A binder at this site had to cover an exposed hydrophobic surface, spread over a helix, strands and loops, while accommodating the acidic and basic side chains around it. The target was translation initiation factor IF-3 from Chloroflexota, and the starting design was a helical minibinder of 72 residues. Every structure and binding effect described here was predicted by computation rather than measured.

Target sequence: MAKDYRVNERIRTPSVRLVSGDDQSNSRILKISEALEMASENGLDLVEVSPNQDPPVCRLLDYGKFKYDISKREKKNKSKTVQSQREVRLRPGTSNHDIQLKVKKIRDLLDSGSKVRIAVMLRGRELAHPEVAMKVLRNVAEGVKDIAKLDKAPANEGRNISLVVSPGLPPGTLKKNEKATNK

Starting design: SEEEEELREQARIVREVLRELYLIALRFRISADELREAQRQLGRSFGFEELPPIREVFEEESERLLEAYEAQ

Structure prediction before any mutation:
Amino acid sequence: MAKDYRVNERIRTPSVRLVSGDDQSNSRILKISEALEMASENGLDLVEVSPNQDPPVCRLLDYGKFKYDISKREKKNKSKTVQSQREVRLRPGTSNHDIQLKVKKIRDLLDSGSKVRIAVMLRGRELAHPEVAMKVLRNVAEGVKDIAKLDKAPANEGRNISLVVSPGLPPGTLKKNEKATNK
Amino acid sequence: SEEEEELREQARIVREVLRELYLIALRFRISADELREAQRQLGRSFGFEELPPIREVFEEESERLLEAYEAQ
Repeated sequence: MAKDYRVNERIRTPSVRLVSGDDQSNSRILKISEALEMASENGLDLVEVSPNQDPPVCRLLDYGKFKYDISKREKKNKSKTVQSQREVRLRPGTSNHDIQLKVKKIRDLLDSGSKVRIAVMLRGRELAHPEVAMKVLRNVAEGVKDIAKLDKAPANEGRNISLVVSPGLPPGTLKKNEKATNK
Repeated sequence: SEEEEELREQARIVREVLRELYLIALRFRISADELREAQRQLGRSFGFEELPPIREVFEEESERLLEAYEAQ
């Protein structure tokens, strides 16, 4: 949930620093009653944007729009965070030995808390034989089934077939022991 | 004819793709709804005209898969 801001009558300080404009170029200290009157006269909200200042910093703005803009920025920032999801790529011709090496890598990533996209890349004539890619994908997935859950079932993404697994246990599996103390 | 052999090869490929999908579904115990959605996505994306019933895909192995989904 996005953090709520104090708005209008929720602002309980006797005075506020009212900032007009994008920069700190103009600000003035007003009694709360005067700031609220200005907000009402302009058809806007008095929003406490920096509560930790003395006096708190406020702006006159449309709070609904302000919340929407902040929520939009937070969604954009979260979509840029790819550190919790990793990708491991394979080929349809991946040997059984190399499949096991990839399984080890995927298990390490899952143990560290990452989601893992497992993708079998297809090129040229391999595109005509998706069943080969599916067999590789199944073999890798079976190697991690004991410590993972399936977040996204196998899907064709054009030039690859992929699935997504995340840390977790299948339904009906007990979680490993957890130590809650440091000593 | 060559056209008939190509259709049989395509049907075999479809069956094998679905078999592997069903084995993954069984191992991860995904719901019947999730399996059907994945099956449809793969079918559409690979141009499968019709999807064979589970029984035709698994012949003798279908009992385990059917039991898993009937228990849901």

All mutations were in the binder, and residues numbered above 100 belong to the target. Each variant was built from and compared with the working design, the best obtained up to that point.

Glu16→Leu with Leu42→Phe came out behind in the prediction. In the first helix, Leu16 kept contact with target Glu131 without the like charge. In the second, Phe42 reached beyond Ala155 to Met134, Pro154 and Asn156. These seemingly favorable contacts did not explain the setback, and neither mutation could be singled out.

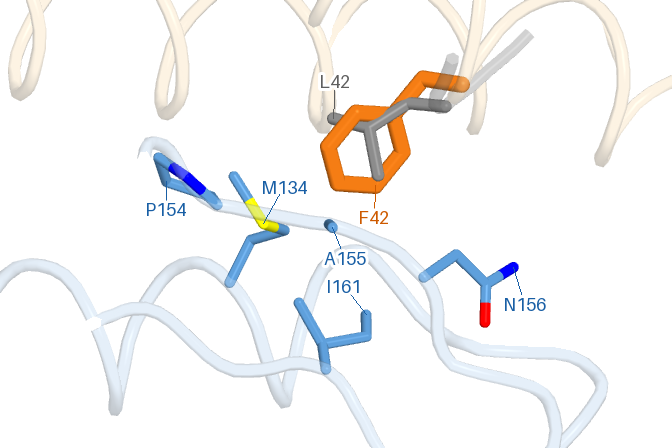
Leu42→Phe, with the old side chain gray, the new one orange, and target Met134, Pro154, Ala155 and Asn156 blue. Throughout, dashed lines are the polar contacts of just the one model drawn; the text counts only contacts that most of the models share.

Glu20→Asp with Leu23→Ile left predicted binding about the same. Both lay in the first helix, facing target Arg138. The shorter Asp20 preserved the salt bridge and gained a hydrogen bond to the Lys135 backbone, while Ile23 rested against the arginine as leucine had.

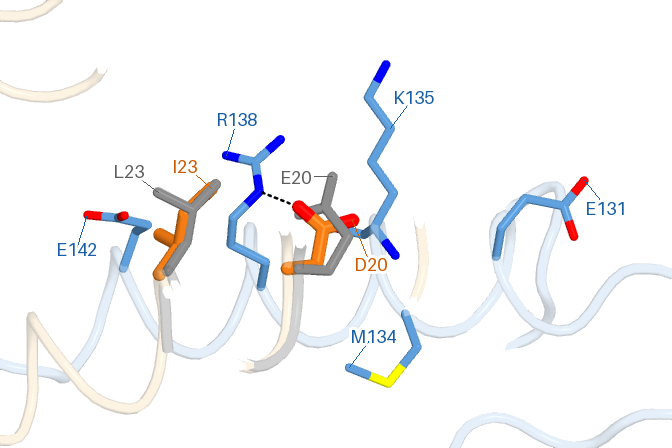
Glu20→Asp and Leu23→Ile near target Met134, Lys135 and Arg138.

Phe46→Asn with Glu49→Leu was expected to help greatly, and this variant became the working design. Phe46, in the second helix, had touched target Pro130, Asn156 and Ile161, yet neither Asn46 nor loop residue Leu49 made a steady contact. Instead, binder Leu42 gained a backbone hydrogen bond to Asn156, and Phe48 met Pro130. Removing the ring may have let this segment settle differently, although the two mutations were not tested separately.

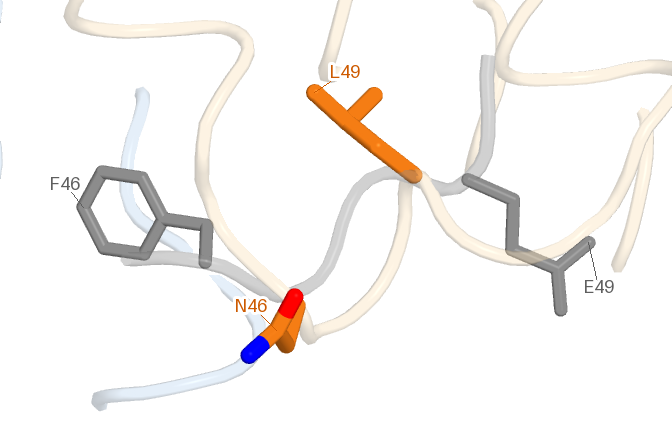
Phe46→Asn and Glu49→Leu, with the old binder laid onto the new pose.

Ile13→Leu was expected to give a weaker binder. This first-helix position kept target Glu131 but lost Pro130, and the Arg12 salt bridge and Leu42 hydrogen bond disappeared too. Since the side chains are isomers, isoleucine's branching near the backbone probably fitted better.

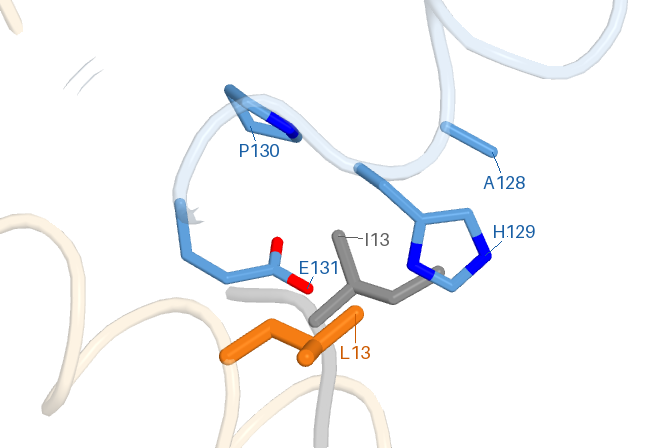
Ile13→Leu beside target Pro130 and Glu131.

Ile30→Leu made little difference to the prediction. Either side chain lay against target Leu150, suggesting that this loop contact was indifferent to the branching pattern.

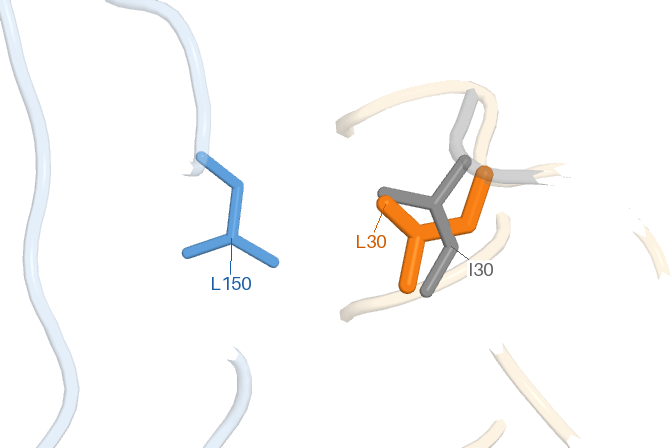
Ile30→Leu beside target Leu150.

Glu20→Ile with Leu42→Glu came out about level in the prediction. Ile20 gave up the salt bridge but still lay along target Met134, Lys135 and Arg138. Glu42 only grazed the surface, losing leucine's packing on Ala155, while binder Ser45 gained a hydrogen bond to the Asn156 backbone. Gains and losses may have offset each other.

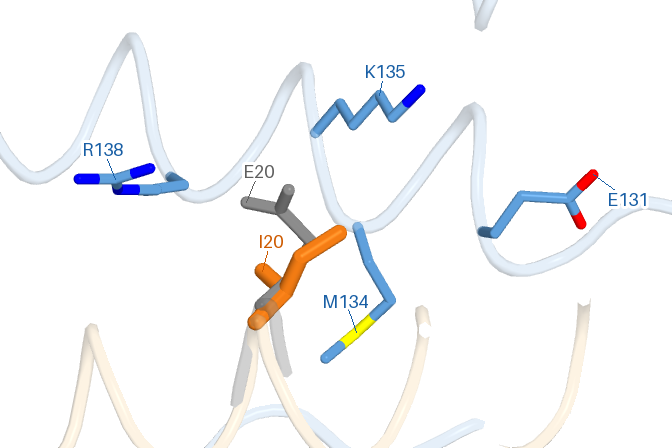
Glu20→Ile near target Met134, Lys135 and Arg138.

Leu23→Phe with Ile24→Lys was expected to hurt severely, and the binder could no longer be placed reliably. Leu23 had touched target Arg138, while Ile24 had nestled among Leu137, Arg138 and Pro154. A positive charge in that largely nonpolar spot, beside an arginine, was a plausible cause, but the bulkier Phe23 could also have contributed.

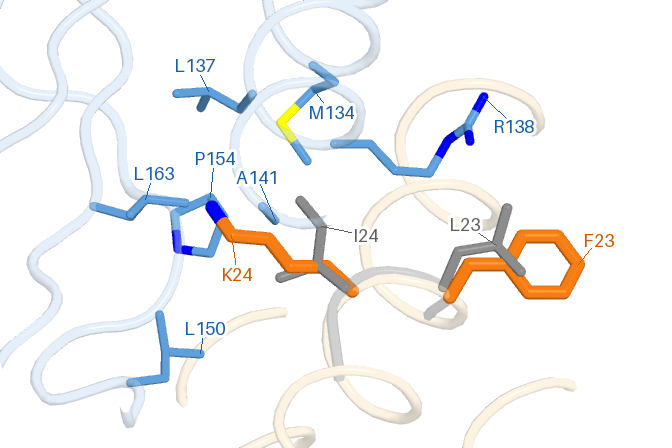
Leu23→Phe and Ile24→Lys laid onto the earlier pose, near target Leu137, Arg138 and Pro154.

Glu20→Met was expected neither to help nor to hurt. Methionine kept the contacts with target Met134, Lys135 and Arg138 without a salt bridge. Lysine and arginine have hydrocarbon stems, and packing along them may have compensated for the lost ion pair.

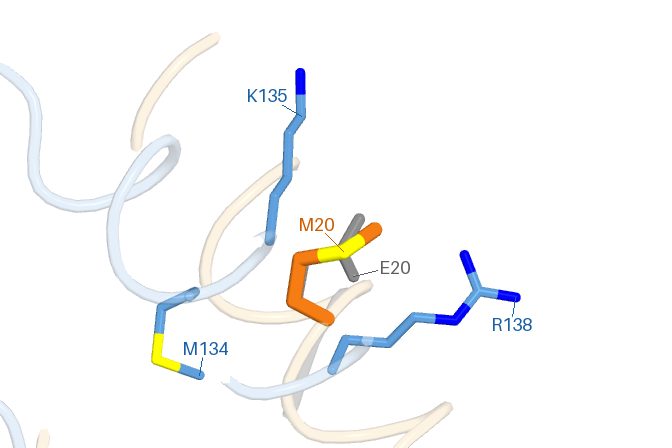
Glu20→Met with target Met134, Lys135 and Arg138.

Ile24→Met roughly tied with the working design in the prediction. The longer side chain kept isoleucine's partners and also reached target Leu150 and Leu163. Binder Phe28, however, lost Ala148 and Val165, so packing seemed to have been merely redistributed.

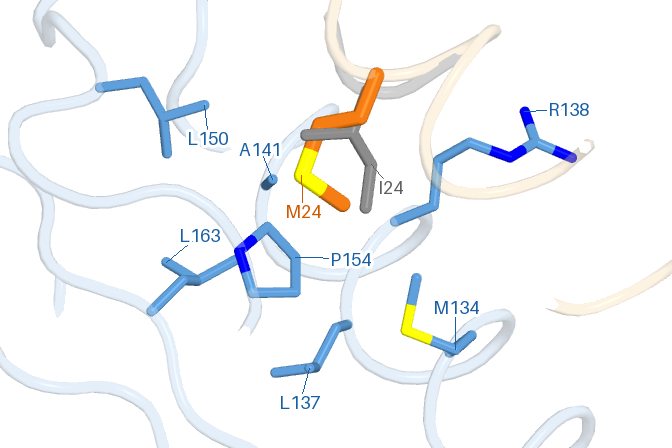
Ile24→Met among target Leu137, Leu150, Pro154 and Leu163.

Arg12→Gln left expected binding essentially unchanged. The first-helix salt bridge to target Glu131 vanished and glutamine found no steady partner, suggesting that the bridge contributed little, as is common for ion pairs exposed to water.

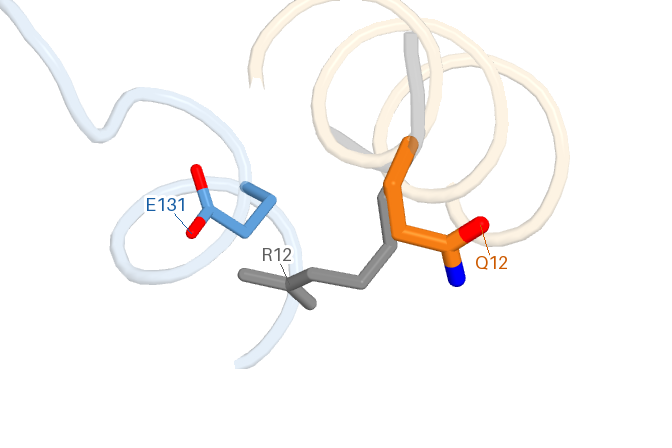
Arg12→Gln near target Glu131.

Arg27→Leu came out ahead in the prediction and was carried forward. Late in the first helix, arginine had paired with target Glu142 but also sat close to the positive Lys145. Leucine touched both and added Ala141. Relief of repulsion and extra nonpolar contact probably outweighed the lost salt bridge.

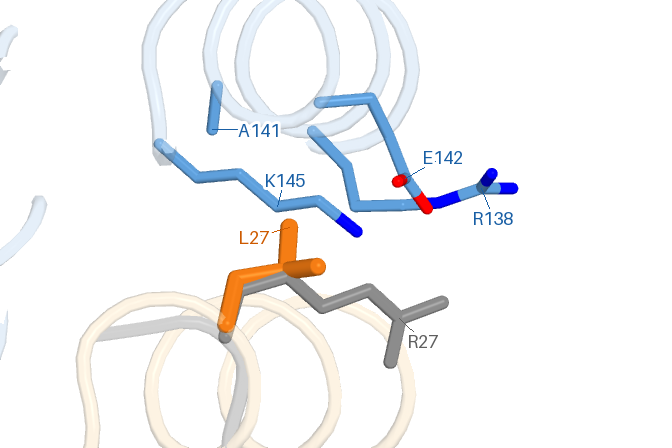
Arg27→Leu beside target Ala141, Glu142 and Lys145.

On this new working design, Leu27→Phe had little predicted effect. The ring retained leucine's partners and extended to target Arg138. Either uncharged, hydrophobic side chain apparently served, and leucine stayed.

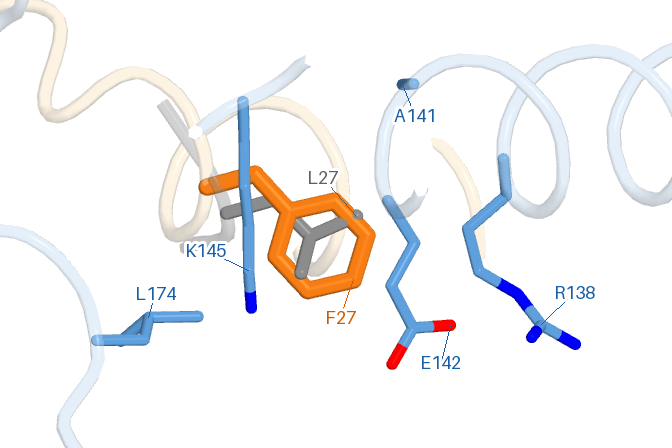
Leu27→Phe near target Arg138, Ala141, Glu142 and Lys145.

Glu9→Met with Glu20→Tyr was expected to bind about as well as the working design. Met9, early in the first helix, removed a like charge near target Glu131 but made no lasting contact. Tyr20 exchanged the Arg138 salt bridge for packing against that residue and kept Met134 and Lys135.

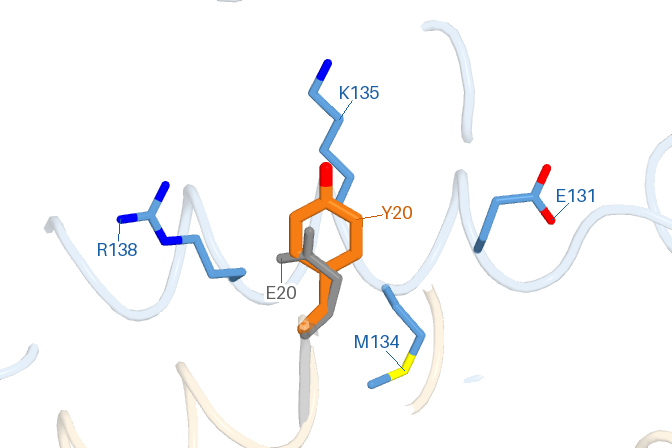
Glu20→Tyr beside target Met134, Lys135 and Arg138.

Leu49→Gly was neutral in the prediction. Neither loop residue engaged the target steadily. The leucine side chain thus seemed dispensable, pointing to the change at position 46, the removal of Glu49, or both as the source of the earlier large gain.

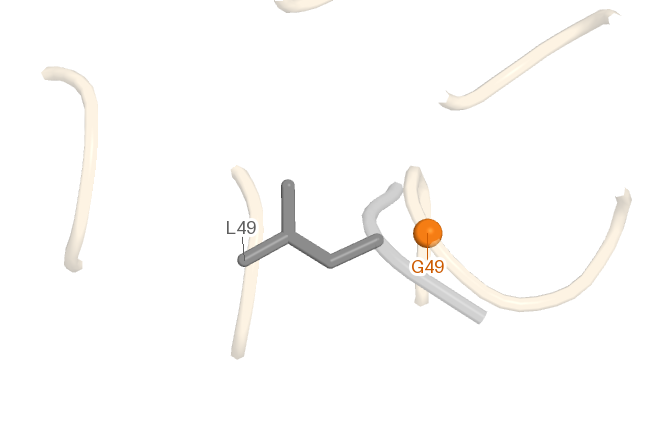
Leu49→Gly, with no target residue close enough to be drawn.

With Glu16→Asn, predicted binding held steady. Asparagine leaned on target Glu131 as glutamate had, so the negative charge at this position appeared to matter little.

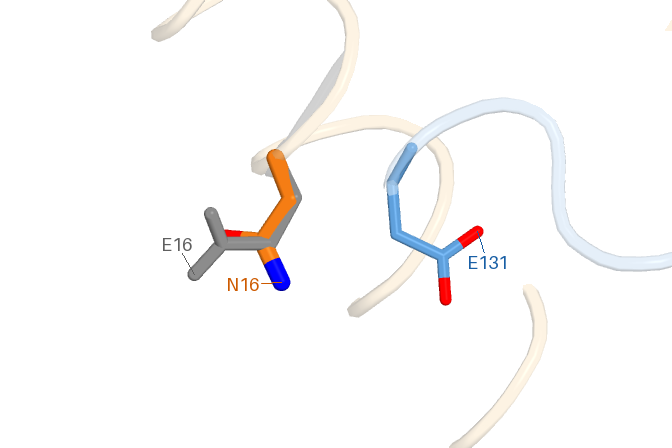
Glu16→Asn beside target Glu131.

Glu20→Asn with Leu27→Phe came out far behind in the prediction, with no dependable bound arrangement. Glu20 had touched target Met134 and Lys135 and paired with Arg138, while Leu27 had covered Ala141, Glu142 and Lys145. Because Phe27 alone had been tolerated, suspicion fell on Asn20 or the combination. Asparagine offered neither the charge of aspartate and glutamate nor the nonpolar surface of isoleucine, methionine and tyrosine, which might explain the difference.

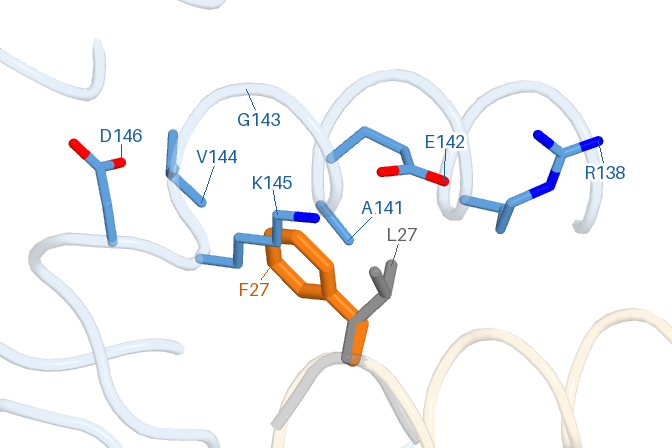
Leu27→Phe laid onto the earlier pose, near target Ala141, Glu142 and Lys145.

Arg12→Leu was expected to make the binder neither stronger nor weaker. Like glutamine, leucine gave up the salt bridge to target Glu131 without forming another contact, again suggesting a minor role for this position.

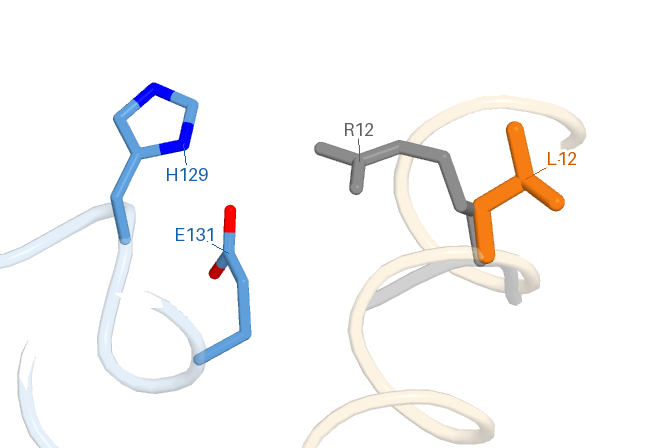
Arg12→Leu near target His129 and Glu131.

Phe28→Trp came out about even in the prediction. At the end of the first helix, both rings contacted target Ala141, Lys145, Ala148, Lys149, Leu150 and Val165. Tryptophan added a hydrogen bond to the Ala148 backbone, but binder Ile30 lost Leu150, possibly cancelling any benefit.

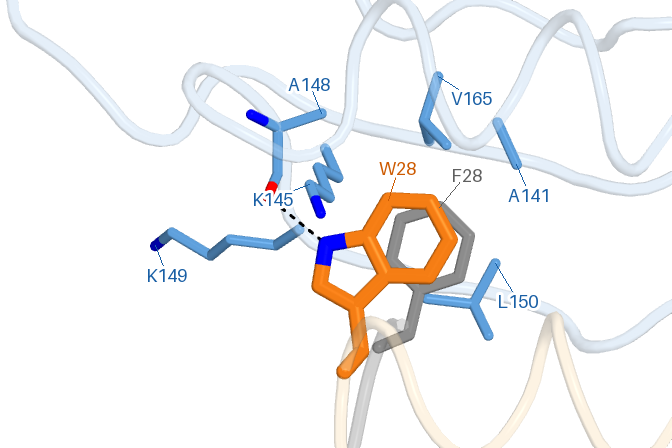
Phe28→Trp among target Ala141, Ala148, Leu150 and Val165, with the old binder laid onto the new pose.

The best design overall carried Arg27→Leu, Phe46→Asn and Glu49→Leu. It had a confidently modelled interface and was expected to be a much stronger binder than the starting design.

Final design: SEEEEELREQARIVREVLRELYLIALLFRISADELREAQRQLGRSNGFLELPPIREVFEEESERLLEAYEAQ

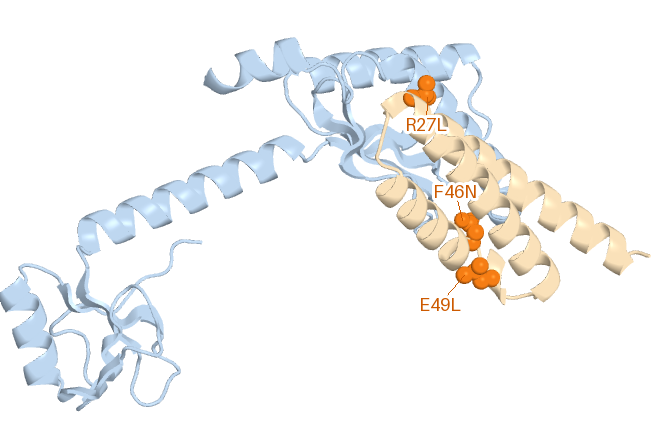
The final complex, with the target pale blue, the binder pale orange, and the side chains changed from the start as orange spheres.

Taken together, the predictions favored a hydrophobic face along the binder's first helix. Ile13 and Val17 covered target Pro130 and Glu131, isoleucine or methionine at position 24 met Leu137 and Pro154, and an aromatic ring at 28 spanned Ala141, Leu150 and Val165, supported by an aliphatic residue at 30. Position 27 did better with leucine or phenylalanine than with arginine, and position 20 accepted an acid or a sizeable hydrophobic side chain beside Arg138. In the second helix, Leu42, Ser45 and Asn46 met the target loop around Asn156, with Asn46 and Leu49 jointly preferred to the original phenylalanine and glutamate.

The predictions argued against leucine at position 13 and against the pairs Leu16 with Phe42, Phe23 with Lys24, and Asn20 with Phe27. Adjusting charges near target Glu131, or lengthening side chains that already packed well, brought no expected gain.